# Reading the interface of a minibinder for a phosphohistidine phosphatase

The target, a phosphohistidine phosphatase from Actinomycetota: MDSRYAWCSTLLVIRQTKAMRFLTIVRHCEAEPGTDDFVRTLTDRGRRQAEEIRTRVLDSERLAKYGPVTALVSSSARTRETYALGFAGTAFVHALETSELIYNGHREVTPYEVLEQLAAIDPVRESLLVIGHFPWIWQLVSELTEEIPEPLVSDYPVGTAVVLAIPEDEQVGLRHYEVAAVYIPTI

The starting design, a 67-residue minibinder: MELSWPELKRRLRELVAAGRLDSPETEAVFDAQGEKIAREFPPHAARYEEIRASGDRSALAAYLIDF

Folding the sequences together gives this model.
Amino acid sequence: MDSRYAWCSTLLVIRQTKAMRFLTIVRHCEAEPGTDDFVRTLTDRGRRQAEEIRTRVLDSERLAKYGPVTALVSSSARTRETYALGFAGTAFVHALETSELIYNGHREVTPYEVLEQLAAIDPVRESLLVIGHFPWIWQLVSELTEEIPEPLVSDYPVGTAVVLAIPEDEQVGLRHYEVAAVYIPTI
Amino acid sequence: MELSWPELKRRLRELVAAGRLDSPETEAVFDAQGEKIAREFPPHAARYEEIRASGDRSALAAYLIDF
Repeated sequence: MDSRYAWCSTLLVIRQTKAMRFLTIVRHCEAEPGTDDFVRTLTDRGRRQAEEIRTRVLDSERLAKYGPVTALVSSSARTRETYALGFAGTAFVHALETSELIYNGHREVTPYEVLEQLAAIDPVRESLLVIGHFPWIWQLVSELTEEIPEPLVSDYPVGTAVVLAIPEDEQVGLRHYEVAAVYIPTI
Repeated sequence: MELSWPELKRRLRELVAAGRLDSPETEAVFDAQGEKIAREFPPHAARYEEIRASGDRSALAAYLIDF
């Protein structure tokens, strides 16, 4: 084989590969009912869903390869508990920001407000994680993709993670992104 | 005036806690949330209608509280 062709093939492949970072978008796991929305905790099943997320977070063939991330987590009990059981203390998470601005229990939250918060915590263009609430989490995926992933067209099951591939050289939210993965809890 | 998602969900939680799933007040909240879903989240309207048609009002309330 001609070494000239091998060099050109290698260079061409490298130039076709764009450096990517990732946004992982997680709906909190199943929560207990209750009249005080902010303090509703996970159910026993919700905790098992979060542990299932953790197995994926530790798996280099699943979620682990989409980190490390800076995390933006809604301040409610159920989103914080999802973070604590699913992500805390792993190499997947570099830094954590808790936000009341993305908690929608007292007001409607738009996907644009969430994008503003993500942009604000992204000083080094690292991969990102957001843990939040329906319906804005569905709207966020819908705004950021050409087509919402088929399993999510009319649903966003609790504990679901959607991973979007974002160019490293730009702020999140400027275009539609490719869906790299969708993980729905089995339980 | 149109109630926000948090207000509709709060009302529904209160109705569930009071054991009022079969009440006209609960029916009105179901209708208001269904109309809001159809308008603001059209792809989700089919899921709402499926659960509503099942007749399982507890399942519908849970779905709408979680929406």

The target site combines a largely nonpolar patch (F134, P135, W138, V153) with polar and charged residues, including R27, D37, E108, S154 and D155. Binder residues F41, P43, H44 and F67 cover the patch, while S4, W5 and P6 lie along the target's G105–E108 loop. Salt bridges join binder R13, K36 and D66 to target D37, E108 and R27, respectively.

All structures and effects of mutations here are inferred by computation, not measured. Each round mutates the best design so far, the parent sequence, and is judged against it.

## Round 1

What does Y63R, in the binder's fourth helix, do?

Prediction: The design ranks better. Y63 has no steady target contact, whereas arginine forms a salt bridge with target D155, a likely source of the gain. Binder D66 also picks up a bridge to target R40. Y63R joins the parent sequence.

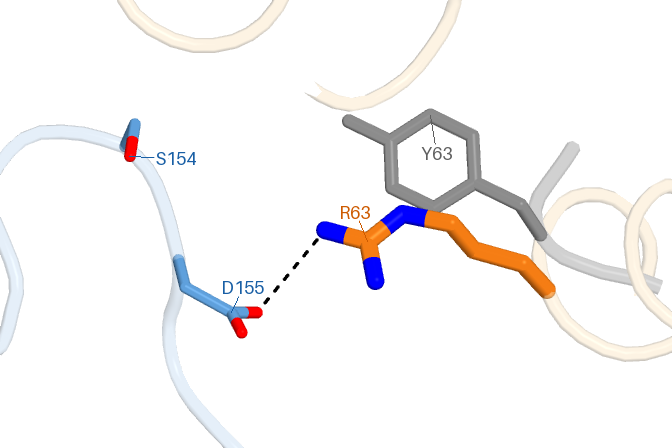
Y63R near target S154 and D155, with the old side chain gray, the new one orange and target residues blue. Throughout, dashed lines are the polar contacts of just the one model drawn; the description keeps to bonds found in a majority of the models.

## Round 2

How does R63N fare at the same position?

Prediction: The modelled interface deteriorates. Asparagine, short and neutral, loses the bridge to target D155 and finds no steady replacement. Polarity alone seems insufficient here, and R63 stays.

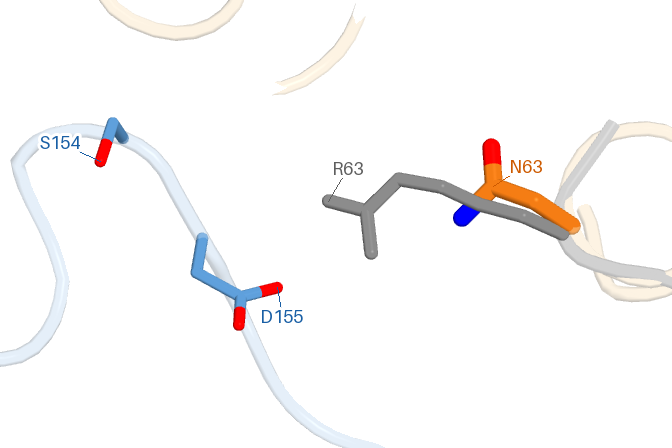
R63N with target S154 and D155.

## Round 3

What follows from F67I, at the binder's C-terminus?

Prediction: The variant ranks worse and is dropped. Isoleucine still touches target F134 and adds P135, so the contacts alone do not explain the decline. A flat aromatic ring may fit against F134 better than a branched chain.

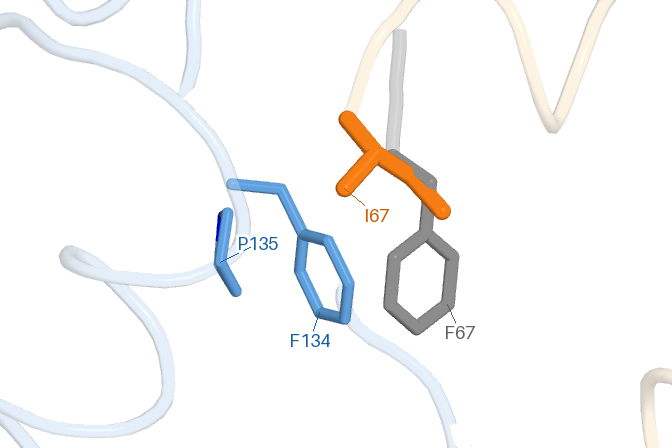
F67I with target F134 and P135.

## Round 4

And what does F67R do?

Prediction: The design is predicted to bind far more weakly. No reliable binding arrangement emerges, so arginine's contacts are unknown. Placing a charge where phenylalanine meets the nonpolar target F134 is a plausible cause. F67 remains.

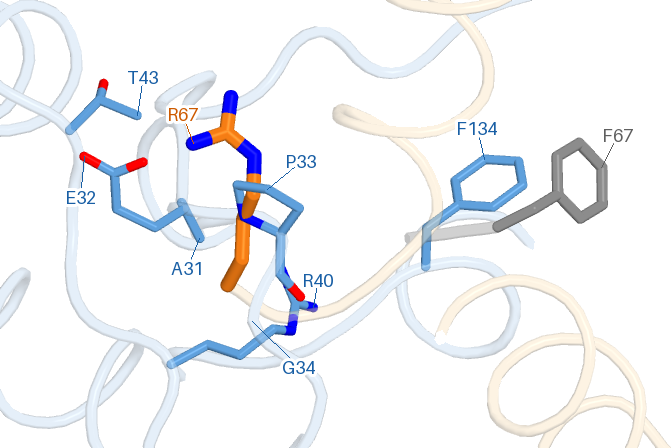
F67R laid onto the parent's pose, with target residues including R40 and F134.

## Round 5

What happens when P6A, in the first helix, accompanies F67R?

Prediction: The pair ranks far worse, again without a dependable pose. In the parent, binder P6 rests against target G105, H106 and R107. Since F67R alone causes a large drop, this round reveals little about P6A. Neither is kept.

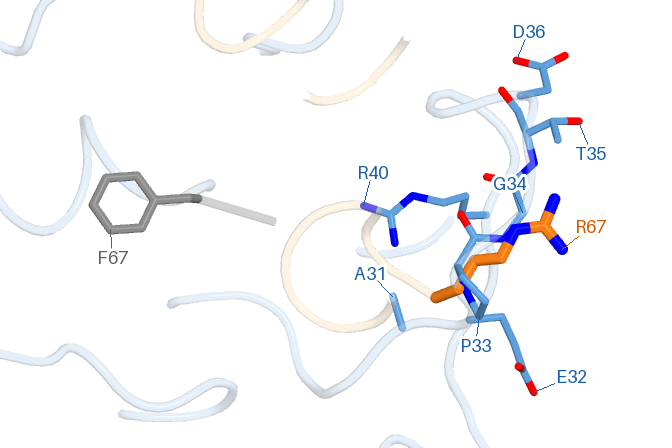
F67R laid onto the parent's pose, with target A31–D36 and R40.

## Round 6

How does H44F, in the third helix, affect the design?

Prediction: Predicted binding is reduced. Both rings contact target F134, W138, S154 and D155, but only histidine hydrogen-bonds to W138 and the S154 backbone. Losing those bonds probably accounts for the decline, and H44 stays.

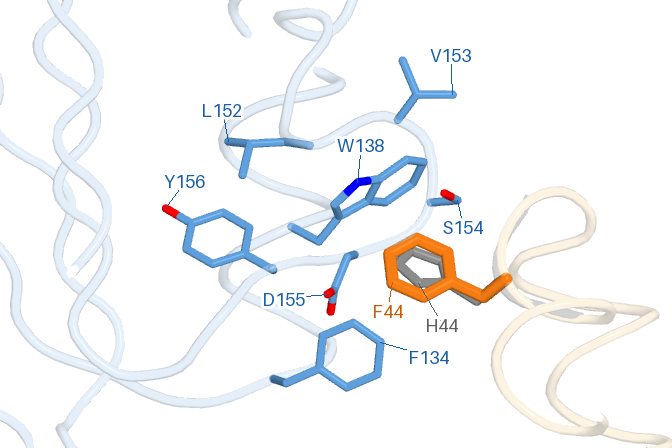
H44F with target F134, W138 and L152–Y156.

## Round 7

What results from H44Y together with D66Q, in the fourth helix?

Prediction: The design ranks about the same, so the parent stands. Tyrosine exchanges histidine's hydrogen bonds for one to the target Y156 backbone and adds contact with V153.

Glutamine gives up aspartate's bridges to target R40 and R78 but escapes the like charge of D37. It keeps a backbone hydrogen bond with R27, adds hydrogen bonds with H28 and A31, and touches E30. Each mutation may be neutral, or their effects may cancel.

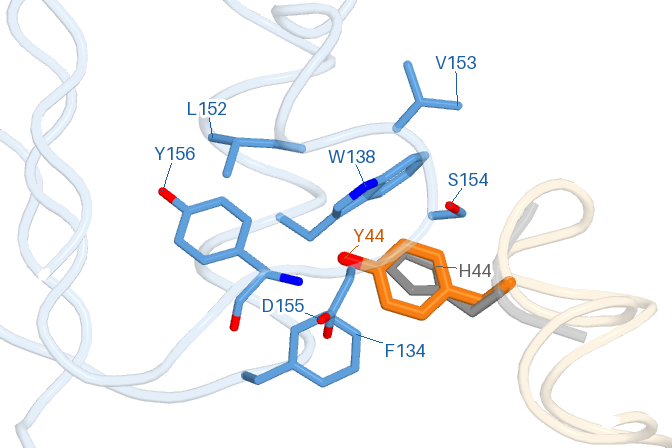
H44Y with target F134, W138 and L152–Y156.

## Round 8

How does the combination of A17I, in the first helix, and D66A fare?

Prediction: The modelled interface deteriorates sharply, leaving no trustworthy pose. Binder A17 only grazes target T35, and isoleucine might crowd that edge. Alanine at 66 cannot bridge to the target's arginines. Either mutation could be responsible, and both are discarded.

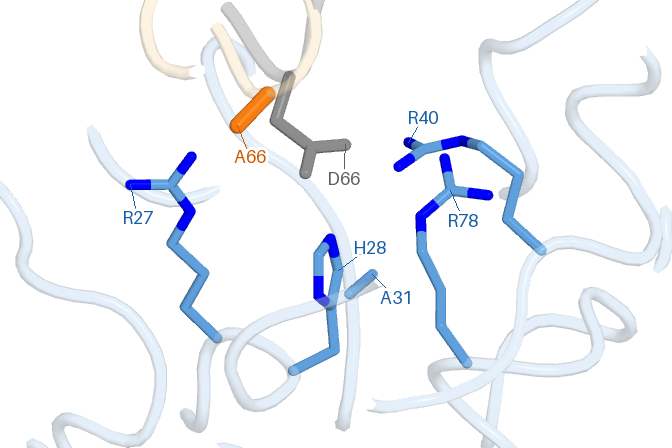
D66A laid onto the parent's pose, with target R27, H28, A31, R40 and R78.

## Round 9

What do the neighboring mutations P43K and H44F do together?

Prediction: The variant ranks worse and is set aside. Proline sits against target W138, whereas lysine merely brushes V153 and S154. Phenylalanine again lacks histidine's hydrogen bonds. H44F is unfavorable by itself, so the contribution of P43K is uncertain.

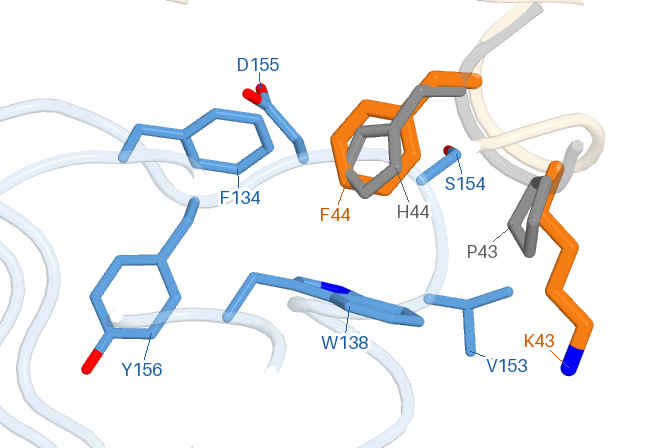
P43K and H44F with target F134, W138 and V153–Y156.

## Round 10

What is the effect of Q33T, in the second helix, with L64A, in the fourth?

Prediction: Predicted binding is improved. Neither position makes steady target contact before or after. Elsewhere, binder D66 trades its backbone hydrogen bond with target R27 for a salt bridge, and binder S4 regains contact with target E108. The smaller side chains may subtly reposition the helices, but neither can be credited individually. Both enter the parent sequence.

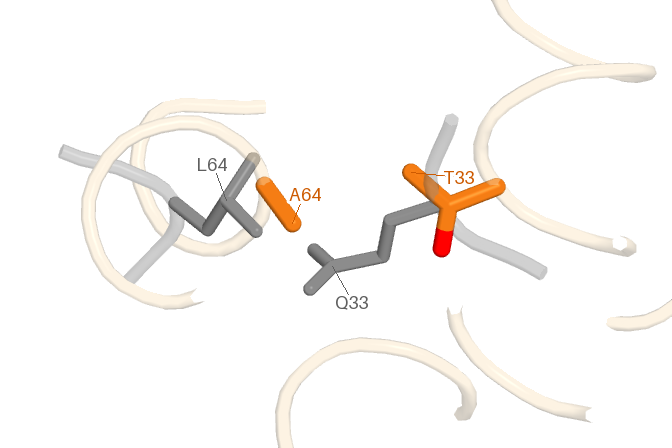
Q33T and L64A, with no target residue close enough to draw.

## Round 11

How does W5L, early in the first helix, change things?

Prediction: The design is predicted to bind more weakly. The backbone hydrogen bond to target E108 survives, but leucine loses tryptophan's packing against that residue. Binder P6 now touches E108, apparently without making up for the broad ring. W5 is retained.

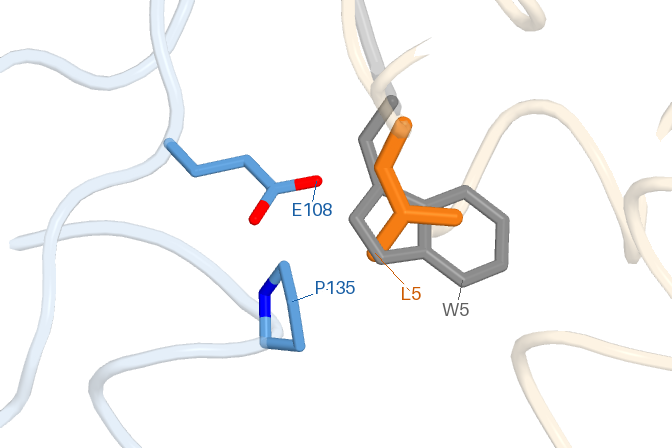
W5L with target E108 and P135.

## Round 12

What does F41I, in the loop after the second helix, do?

Prediction: It ranks worse, so F41 stays. Isoleucine preserves contact with target P135, W138 and Q139 and adds F134, leaving no lost partner to blame. As at position 67, an aromatic ring may simply fit the surface more closely.

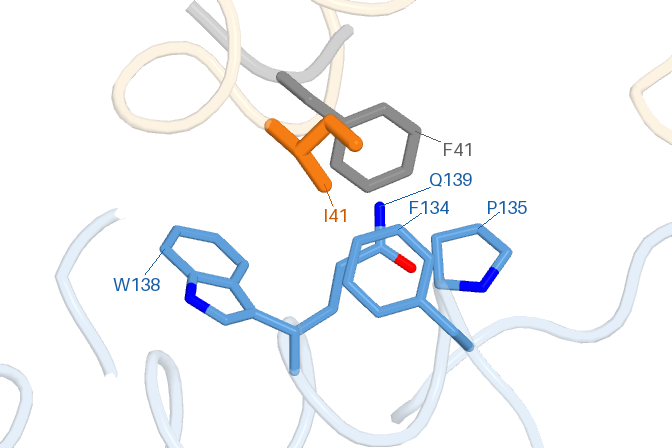
F41I with target F134, P135, W138 and Q139.

## Round 13

How does the binder respond to R63F?

Prediction: Predicted binding is greatly reduced. In this parent, R63 both bridges to target D155 and hydrogen-bonds to the S154 backbone. Phenylalanine can do neither and makes no steady contact, much like the original tyrosine. Reach and positive charge appear to matter more than bulk, and R63 is kept.

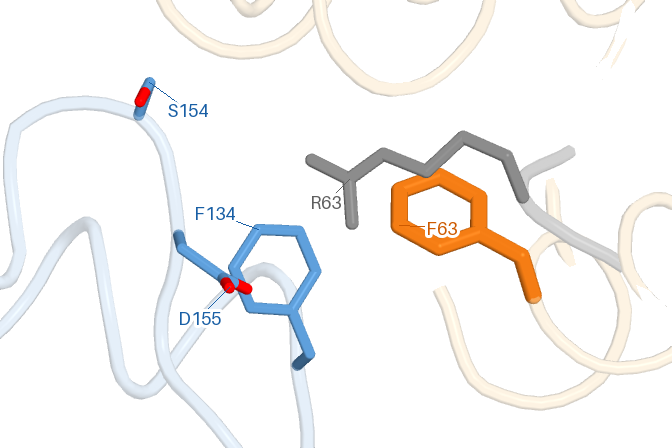
R63F with target F134, S154 and D155.

## Round 14

What comes of I65D, in the fourth helix?

Prediction: The modelled interface improves. Neither isoleucine nor aspartate has a steady target partner, so contacts offer no explanation. An indirect effect on the helix end bearing binder D66 and F67 is possible. I65D joins the parent sequence.

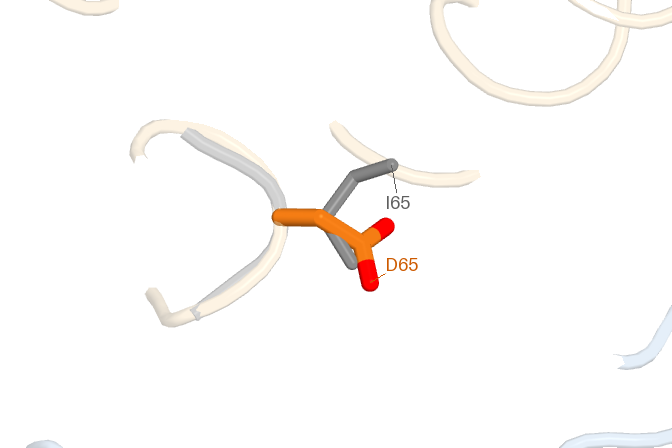
I65D, with no target residue close enough to draw.

## Round 15

What does E40H, in the binder's second helix, do?

Prediction: Predicted binding is essentially unchanged. Binder E40 lies near the like-charged target E108, and histidine removes that pairing without gaining a steady contact. The repulsion may be mild, perhaps offset by binder K36. The parent stands.

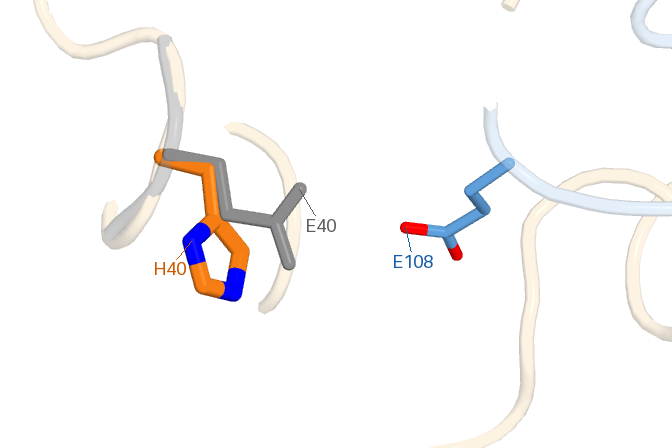
E40H with target E108.

## What this target wants

The best design carries Q33T, Y63R, L64A and I65D, and ranks far better than the start, with a confidently modelled interface.

Its sequence: MELSWPELKRRLRELVAAGRLDSPETEAVFDATGEKIAREFPPHAARYEEIRASGDRSALAARADDF

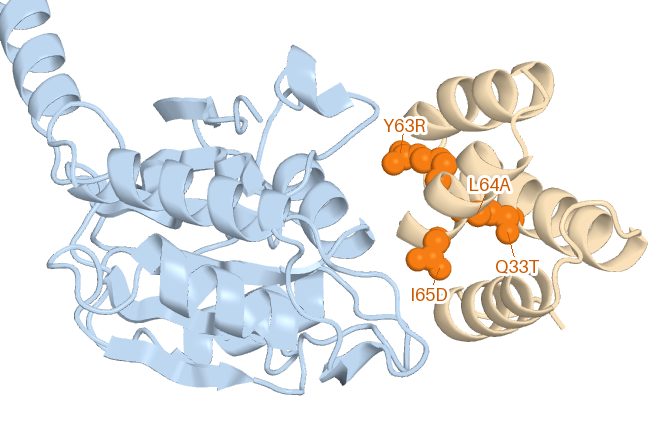
The final complex, with the target pale blue, the binder pale orange and side chains that differ from the start as orange spheres.

The predictions favor aromatic side chains at three binder positions: W5 against target E108, F41 against P135, W138 and Q139, and F67 against F134 and P135. At binder position 44, they favor a ring that also hydrogen-bonds: histidine does so, and tyrosine holds level when paired with D66Q. At 63, they favor a long, positive side chain that reaches target D155 and the S154 backbone.

Binder P6 and P43 supply further packing, and R13, K36 and D66 supply salt bridges, though none is tested alone. Away from direct contact, the predictions favor D65 and the T33–A64 pair, for unclear reasons.

The substitutions to avoid, by these predictions, are leucine at 5, isoleucine at 41 or 67, phenylalanine at 44 and asparagine at 63. The heaviest predicted penalties come from arginine at 67, phenylalanine at 63 and A17I combined with D66A.